# Changing an antibody Fv against a bacterial gamma-butyrobetaine hydroxylase-like protein

The target is a bacterial gamma-butyrobetaine hydroxylase-like N-terminal domain-containing protein.

Target sequence: MGLLDKIQPKKPQPKPTALSFDDDGNLLVRWDDGRESKFPPRWLRARCPCAECVEEWSGRRMVDEAQVKVDVKPQGMDEVGRYAMQVRWSDGHDTGIYSWDYLLKIRDEQP

Starting Fv, numbered sequentially along each chain: VH: QITLKESGPTLVKPTQTLTLTCTVSGFSLTTYGVHWIRQPPGKALEWLGVILHKGELKYNAAFMSRLTITKDNSKNQVVLTMNNMDPVDTATYYCARLDYVIRGFDYWGQGTLVTVSS VL: DIQMTQSPSSLSASVGDRVTITCKASQDIDNKLAWYQQKPGKAPKLLIYDASWLYTGVPDRFSGSGYGTDFTFTISSLQPEDIATYFCQQLSGNSLTFGQGTKLEIK

Backbone model:
């Protein structure tokens, strides 16, 4: 796979064009820069940006992935305005609003 | 949907205490803190302080001897009290929400002009 | 406290011009800087966060760059509706401090 396979122009701040959950609960995101992301459910849940999961003043994450149940699944998603989604999780957690900007930031945090 | 609105007196005499209420809607005070920011006419914004979602307070050192911020989560209200007002405290007072993931004030009240004069 | 020195204090430009505003922090703030637009009689609007990230709904003619102490805000092609005062703001310190603003006018 050479550089010629990536002929689409790079956008400065890509936005999602499609979002869905697959059968395993992974969040699938297609970006308008031609990239695709797959966020595993446990990984995504551990990165919930809400006030219970992120220390308010410092921004430090308070949830370790090891603290999240291995079998956590999304149970629903609602779009918030035109800029974010709210996920309802099988562990009862539903306070997280994942903005498109946040999803873009964490797409680069994947191993 | 997310809104903040400042309310309170618009005219205060020198030495009096200012009390402003920020009423929020579309989010919970148990999930986001509310900041107070003011702007003297034609001048820069000045951050006054915050009550964080768990109730911790942080104040700008320049104002902390005169400021009290309290809240009532069930009423969706945050209250700023500022003692010993002076004509230099004439400003538009805003309440605002900081998104800690983005790190920016993404929602502001429309502001209320408080004039301090005899 | 971290002081934010913003320049220029005022700027005149024509529609279509590239506009550049700078902001300097008195100490290293990494990328913890936001830019706001404020029109007369209105509350500020968030444009840029984390120095270079465009807030939702903001046109892509706005951009930001920088890290550490030196930050730049750019409008690539000035539009009539961009006439406003622009502020930077740091989110690294124990107090949150704003630049003194740049008033942008049409020639």
């Amino acid at each position: 796979m050479g550089l010629l396979d990536k002929i689409q122009p790079k956008k400065p701040q890509p936005k999602p064009t499609a979002l869905s959950f697959d059968d395993d609960g992974n969040l699938l995101v297609r970006w308008d820069d031609g990239r695709e992301s797959k966020f595993p459910p446990r990984w995504l849940r551990a990165r919930c940006p809400c006030a219970e999961c992120v220390e308010e003043w410092s921004g430090r994450r308070m949830v370790d992935e090891a603290q999240v149940k291995v079998d956590v699944k999304p149970q629903g998603m609602d779009e918030v305005g035109r800029y974010a989604m709210q996920v309802r999780w099988s562990d009862g957690h539903d306070t997280g609003i994942y903005s498109w900007d946040y999803l873009l930031k964490i797409r680069d945090e994947q191993p | 949907q997310i809104t903040l609105k400042e309310s309170g007196p618009t005219l205060v005499k020198p030495t009096q205490t200012l009390t402003l209420t920020c009423t929020v809607s579309g989010f919970s005070l148990t999930t986001y803190g509310v900041h107070w920011i003011r702007q003297p006419p034609g001048k820069a914004l000045e951050w006054l302080g915050v009550i964080l979602h768990k109730g911790e307070l942080k104040y700008n050192a320049a104002f902390m001897s005169r400021l009290t911020i309290t809240k009532d989560n069930s009423k969706n209200q945050v209250v700023l009290t500022m003692n010993n007002m002076d004509p230099v405290d004439t400003a538009t007072y805003y309440c605002a929400r900081l998104d800690y993931v983005i790190r920016g004030f993404d929602y502001w009240g429309q502001g209320t002009l408080v004039t301090v004069s005899s | 406290d971290i002081q934010m020195t913003q320049s220029p204090s005022s700027l005149s430009a024509s529609v279509g011009d590239r506009v550049t505003i700078t902001c300097k922090a008195s100490q290293d703030i990494d990328n913890k800087l936001a830019w706001y637009q404020q029109k007369p009689g209105k509350a500020p609007k968030l444009l840029i966060y984390d120095a270079s990230w465009l807030y939702t709904g903001v046109p892509d003619r706005f951009s930001g760059s920088g890290y550490g102490t030196d930050f730049t805000f750019t409008i690539s092609s000035l539009q009539p509706e961009d006439i406003a005062t622009y502020f930077c703001q740091q989110l690294s310190g124990n107090s949150l401090t704003f630049g003194q603003g740049t008033k942008l006018e049409i020639k």

Every structure and every effect on binding here is a computational prediction, not a measurement.

## Light S52R

Light Ser52, in CDR-L2, only grazes target Gln13. When a long, positive arginine replaces it, which is predicted to bind more tightly, the variant or the starting design?

Result: Neither; they look equivalent. The arginine also just brushes Gln13. Elsewhere, heavy Tyr107 loses its hydrogen bond to target Tyr83, and heavy Arg103 comes near the like charge of target Lys105. The position seems too peripheral for extra length to help, and the starting design remains the running best.

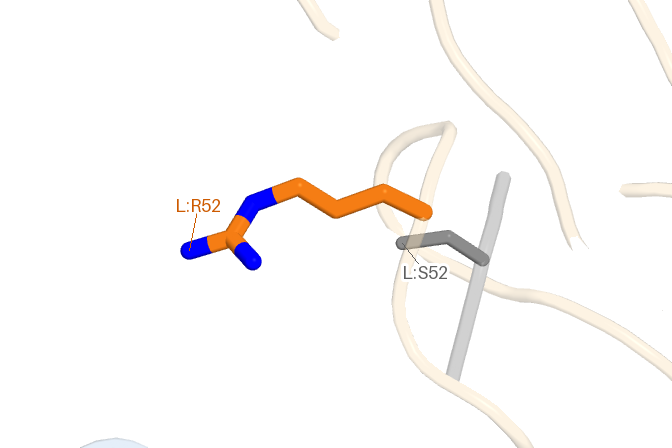
Light S52R, with no target residue close enough to draw; close-ups show the old side chain in gray, the new one in orange and target residues in blue. Each close-up shows one of several predicted models, with close polar atoms joined by dashes; only those that persist from model to model count as bonds in the text.

## Heavy Y100R

Heavy Tyr100, in CDR-H3, rests against target Glu56. Is trading its aromatic ring for arginine likely to harm binding?

Result: No, it is predicted to help, and Y100R joins the running best. Arg100 lies against target Cys50, Ala51 and Val54. Heavy His53 gains a hydrogen bond to target Glu56, heavy Val101 gains a backbone hydrogen bond to target Lys105, and heavy Ile102 meets target Asp101. Light Tyr49 loses its hold on Asp101, and heavy Tyr107 its bond to target Tyr83. No salt bridge to Glu56 appears, so the benefit may come from a flexible side chain fitting this surface and letting its neighbors resettle.

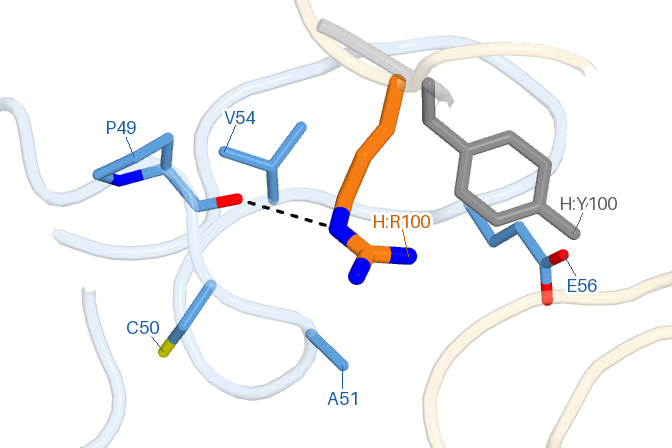
Heavy Y100R with target Pro49, Cys50, Ala51, Val54 and Glu56.

## Heavy V50W

Heavy Val50, in CDR-H2, is among the side chains surrounding target Trp57. What verdict describes the predicted binding consequence of enlarging it to tryptophan?

Result: Decline. The new ring still touches Trp57, and heavy Arg100 reaches target Glu56, but heavy Trp47, Leu52 and Lys58 all lose contact with Trp57. The added bulk probably crowds the target's ring out of its pocket. Valine stays.

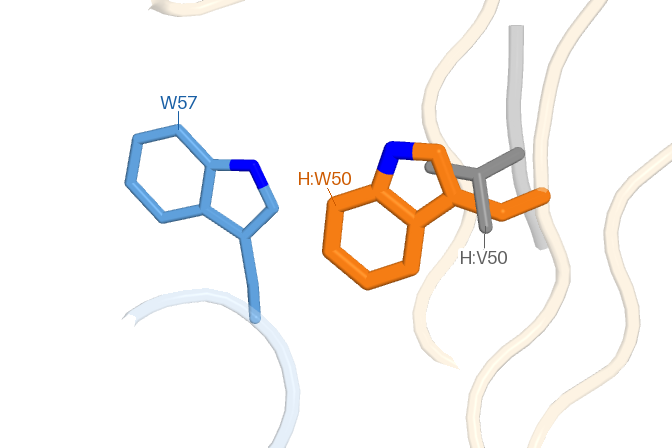
Heavy V50W with target Trp57.

## Light L54Q

Light Leu54, in CDR-L2, touches target Gln13 and hydrogen-bonds to it through the backbone. Compare a variant carrying polar glutamine here with the running best: which is expected to bind more tightly?

Result: Neither; they come out about level, so leucine stays. Gln54 still touches Gln13 but lacks the backbone bond, and light Trp53 slips off target Lys105. These contacts apparently contribute little in this design.

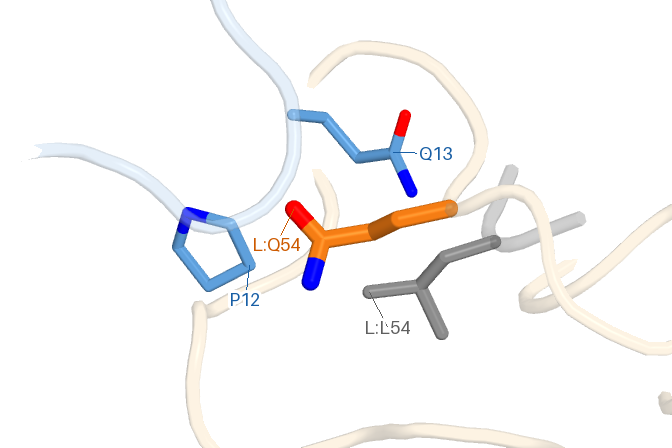
Light L54Q with target Pro12 and Gln13.

## Heavy G33K

Heavy Gly33, in CDR-H1, makes a backbone hydrogen bond to target Glu56. Is placing a positive lysine beside that acidic residue likely to be harmful?

Result: Yes, predicted binding is far worse, and the change is dropped. The variant has no reliable modelled pose, so its contacts cannot be read. Plausibly, Glu56 can approach the backbone only when no side chain is in the way, whatever its charge.

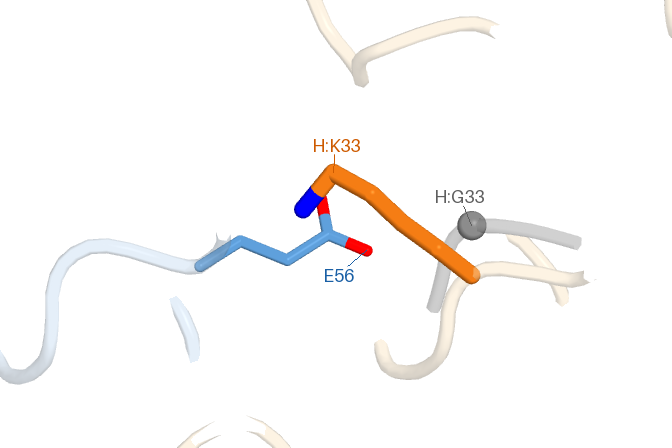
Heavy G33K laid onto the earlier design's pose, with target Glu56.

## Light L54R

Light Leu54, with its packing and backbone bond to target Gln13, now becomes arginine. What is the expected effect on binding?

Result: None. Arg54 keeps both interactions with Gln13, while heavy Ile102 loses contact with target Asp101. A backbone bond needs no particular side chain, which may explain the tolerance. The running best is unchanged.

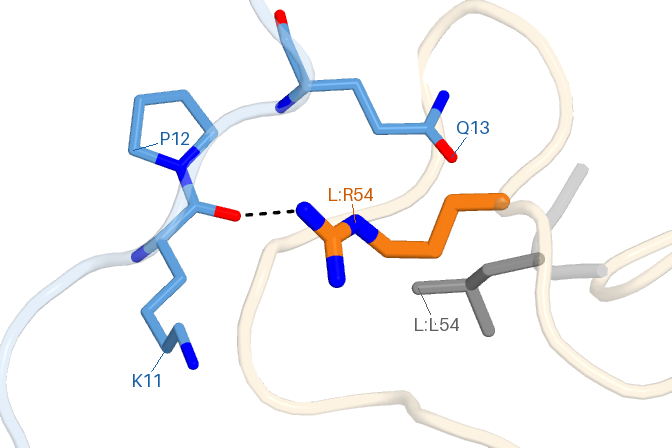
Light L54R with target Lys11, Pro12 and Gln13.

## Heavy G33I

Branched, hydrophobic isoleucine replaces heavy Gly33, whose backbone bonds to target Glu56. Which is predicted to hold the target more tightly, this variant or the running best?

Result: The running best, by a wide margin. Ile33 presses against Glu56 without the backbone bond, and the pose shifts. Heavy Arg100 moves from target Val54 to Glu56, and heavy Arg103 loses its hydrogen bonds to the backbone of target Glu56 and Trp57. The side chain seems to take space that the target's loop needs.

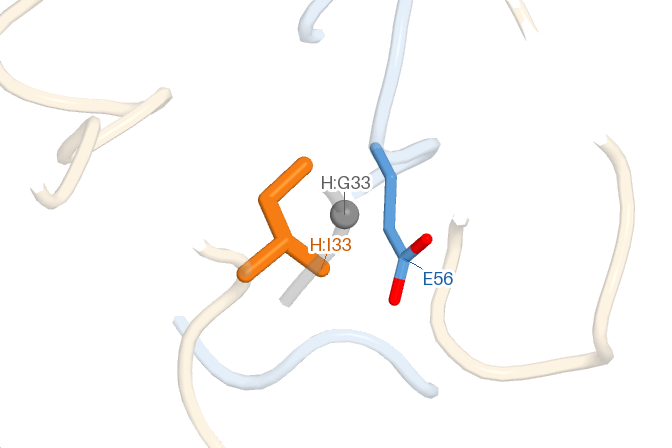
Heavy G33I with target Glu56.

## Heavy G33Y

Tyrosine puts a ring and a hydroxyl at heavy Gly33, next to the backbone bond with target Glu56. Is this change likely to hurt binding?

Result: Yes, a large loss is predicted, and glycine stays. No trustworthy pose emerges. Lack of room is again the likely cause, since charged, aliphatic and aromatic side chains all fare badly.

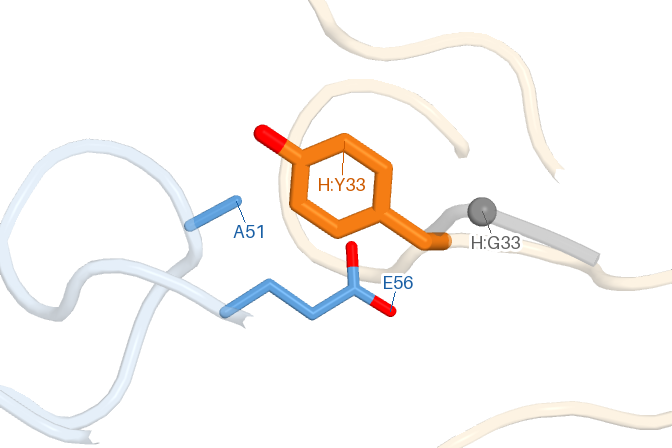
Heavy G33Y with target Ala51 and Glu56.

## Heavy K58R

Heavy Lys58, in CDR-H2, lies against target Trp57. Arginine keeps the charge but spreads it over a flat tip. What verdict sums up the predicted effect on binding?

Result: None. Arg58 lies against Trp57 too, and the other contacts hold. Either long side chain appears able to flank the ring, and the running best keeps lysine.

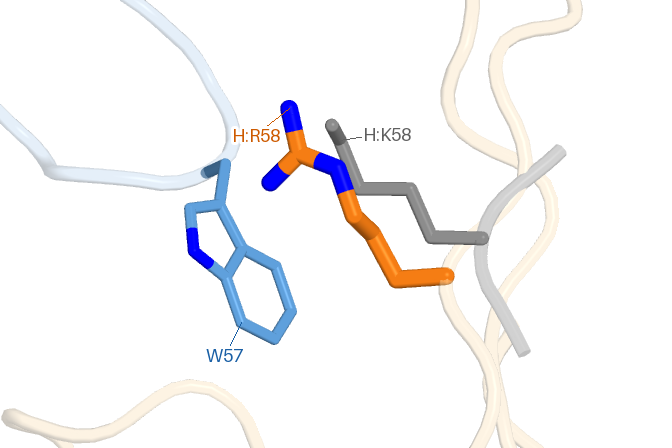
Heavy K58R with target Trp57.

## Light L54W

A bulky tryptophan replaces light Leu54, the neighbor and backbone partner of target Gln13. Between this variant and the running best, which has the tighter computed binding?

Result: Neither; they are about equal, and leucine is retained. Trp54 spreads across target Lys11, Pro12 and Gln13 but loses the backbone bond. This stretch near the target's N-terminus may be too flexible or exposed to reward wider contact.

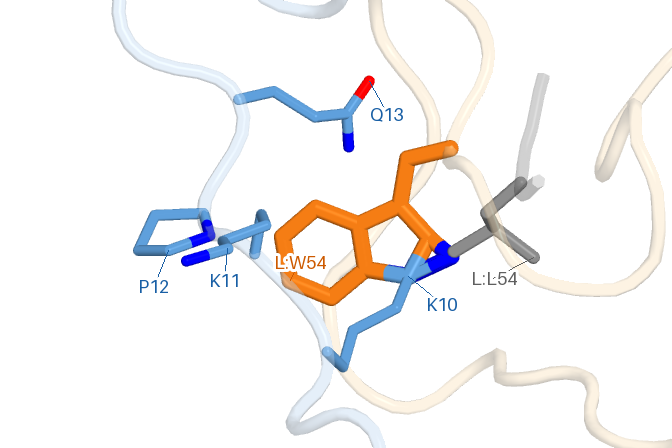
Light L54W with target Lys10, Lys11, Pro12 and Gln13.

## Heavy R103V

Heavy Arg103, in CDR-H3, hydrogen-bonds to the backbone of target Glu56 and Trp57 and touches target Gly59. Is shortening it to valine likely to be harmful?

Result: No, it is predicted to be neutral, and the running best stands. Val103 makes no lasting contact with the target. Heavy Arg100, Val101 and Ile102 lose contact with target Cys50, Val54 and Asp101, respectively, and heavy Glu56 nears the like charge of target Glu55. Meanwhile, light Tyr49 gains a hydrogen bond to target Asp101 and light Trp53 meets target Gln13. These gains may compensate, but the contacts do not fully explain the outcome.

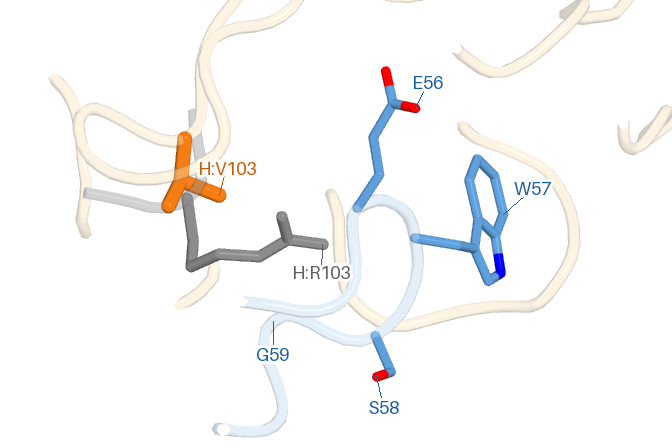
Heavy R103V with target Glu56, Trp57, Ser58 and Gly59.

## Heavy G33L

Heavy Gly33, the backbone partner of target Glu56, becomes leucine, which branches farther from the backbone than isoleucine. Which word describes the predicted consequence for binding?

Result: Decline, and a steep one. The variant cannot be placed on the target with confidence and is set aside. Moving the branch outward apparently does not relieve the crowding.

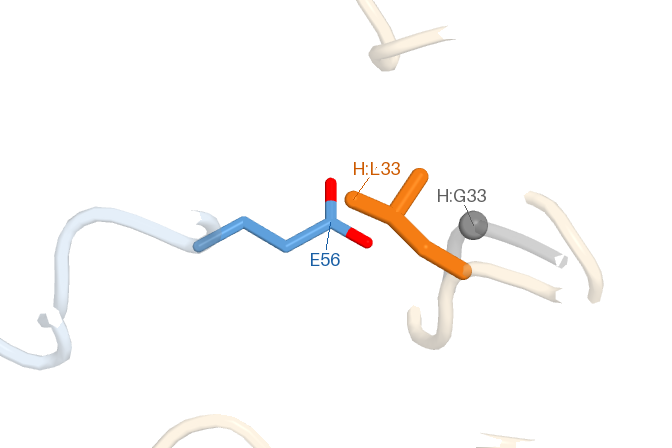
Heavy G33L laid onto the earlier design's pose, with target Glu56.

## Light Y49W

Light Tyr49, a framework residue beside CDR-L2, only skims target Asp101 and Lys105 in the running best. Compare that design with a tryptophan variant: which is predicted to bind more tightly?

Result: The Y49W variant, which becomes the running best and also carries heavy Y100R. Trp49 packs against both of these helix residues, probably because its larger ring closes a gap. The gain comes even though heavy Arg100 leaves target Cys50, heavy Val101 loses its backbone bond to target Lys105, and light Lys32 comes near that lysine's like charge.

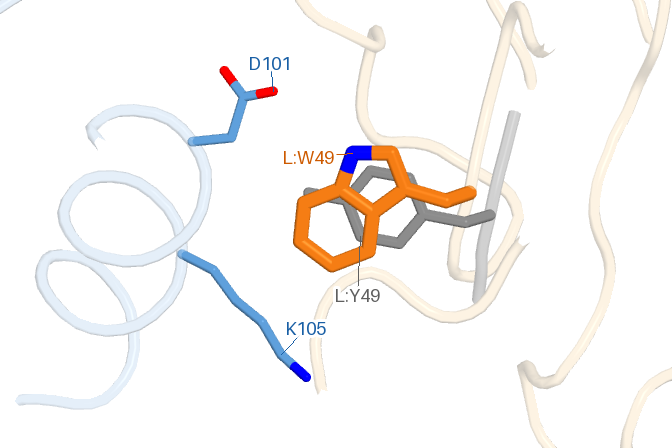
Light Y49W with target Asp101 and Lys105.

## Heavy H53R

Heavy His53, in CDR-H2, sits against target Glu56 and hydrogen-bonds to it through both backbone and side chain. Is arginine here likely to impair binding?

Result: No, the prediction is neutral, so histidine stays. Arg53 keeps the packing and backbone bond with Glu56, but its side chain now bonds to the backbone of target Ala51 and rests on that residue. Heavy Arg100 gains a bond to the backbone of target Pro49 and touches target Cys50 again. The new contacts seem only to balance the lost bond.

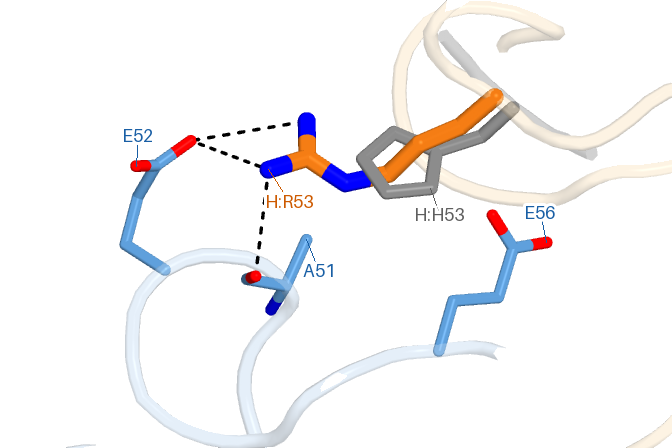
Heavy H53R with target Ala51, Glu52 and Glu56.

## Heavy R103K

Heavy Arg103 still hydrogen-bonds to the backbone of target Glu56 and Trp57. Lysine offers the same charge on a smaller tip. What is the computed effect on binding?

Result: Decline. Lys103 keeps the bond to Trp57 but not to Glu56, and arginine is retained. That loss alone is an incomplete explanation, because valine gives up these bonds at no clear cost, albeit in a design without light Y49W. Perhaps a charge with too few partners costs more here than no charge at all.

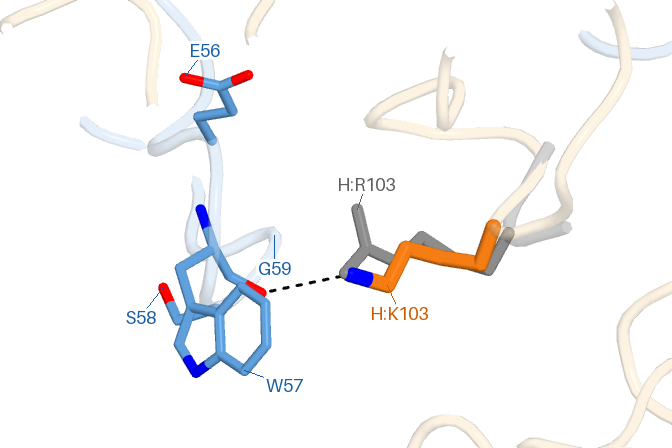
Heavy R103K with target Glu56, Trp57, Ser58 and Gly59.

## Heavy I102H

Heavy Ile102, in CDR-H3, leans on target Asp101 and Tyr102. With polar histidine in its place, is the variant or the running best expected to bind more tightly?

Result: Neither; they look alike, and isoleucine stays. His102 touches and hydrogen-bonds to Asp101 but leaves Tyr102. Light Trp49 also bonds to Asp101, light Ser63 meets target Lys10, and light Lys32 is no longer near target Lys105, while heavy Val101 loses target Val54. Polar gains probably offset the lost hydrophobic packing.

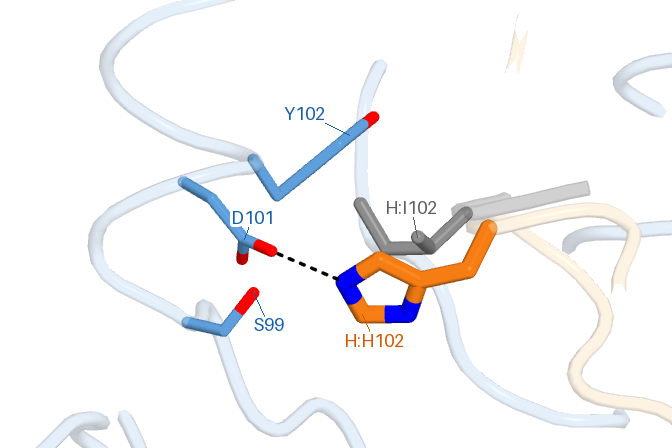
Heavy I102H with target Ser99, Asp101 and Tyr102.

## Light W53Y

Light Trp53, in CDR-L2, lies along the target helix at Leu104, Lys105 and Asp108. Is a change to the smaller tyrosine likely to be harmful?

Result: No, it is predicted to be beneficial, and W53Y is carried forward. Tyr53 packs against the same residues and adds a hydrogen bond to Asp108. The smaller ring seems sufficient to cover this patch, and its hydroxyl suits the acidic side chain.

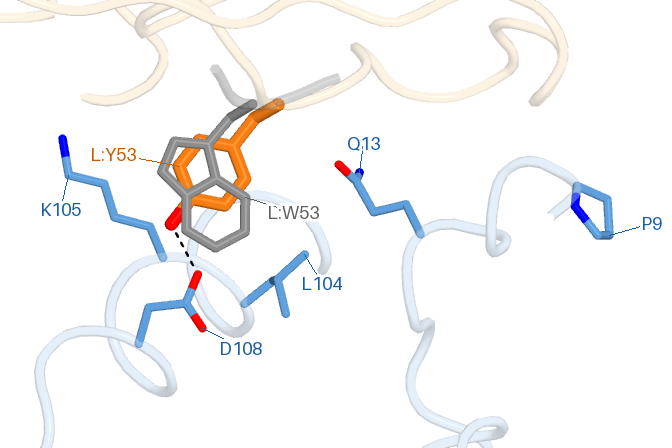
Light W53Y with target Pro9, Gln13, Leu104, Lys105 and Asp108.

## Heavy Y100R with light Y49W/W53Y

The overall best design combines heavy Y100R with light Y49W/W53Y. Its predicted binding is far better than the starting design's, and its interface is modelled with confidence.

Final sequence: VH: QITLKESGPTLVKPTQTLTLTCTVSGFSLTTYGVHWIRQPPGKALEWLGVILHKGELKYNAAFMSRLTITKDNSKNQVVLTMNNMDPVDTATYYCARLDRVIRGFDYWGQGTLVTVSS VL: DIQMTQSPSSLSASVGDRVTITCKASQDIDNKLAWYQQKPGKAPKLLIWDASYLYTGVPDRFSGSGYGTDFTFTISSLQPEDIATYFCQQLSGNSLTFGQGTKLEIK

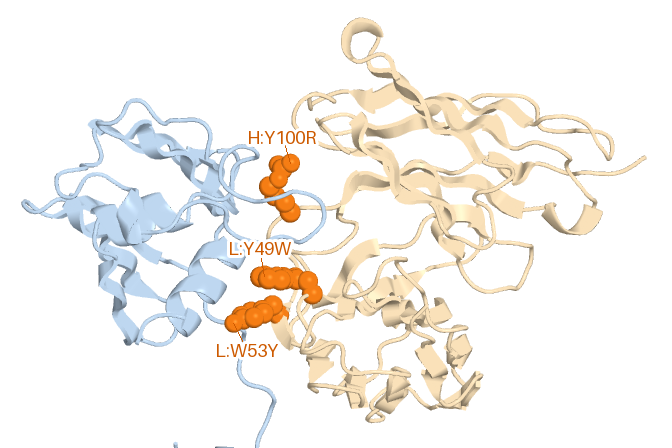
The whole final complex, with the target in pale blue, the binder in pale orange and the side chains that differ from the start as orange spheres.

## What this target wants from a binder

At the target loop bearing Glu56 and Trp57, the predictions favor a close, uncrowded fit. Glu56 meets the backbone of heavy Gly33 and a hydrogen-bonding residue at heavy 53, either histidine or arginine. Trp57 nests among heavy Trp47, a small Val50, Leu52, lysine or arginine at heavy 58, and light Leu96. In CDR-H3, arginine is favored over tyrosine at heavy 100, beside target Ala51 and Val54, while heavy Val101 and Ile102 reach target Tyr102.

Along the target helix from Asp101 to Asp108, the predictions favor aromatic residues matched to their sites: a broad tryptophan at light 49 and a hydrogen-bonding tyrosine at light 53. Light Asp50 pairs with target Lys105 in both the starting and final models. The changes tried at light 52 and 54, near the target's N-terminal stretch, make little difference.

The predictions argue against tryptophan at heavy 50, lysine at heavy 103 and, above all, replacing glycine at heavy 33, where every side chain tried brings a large loss.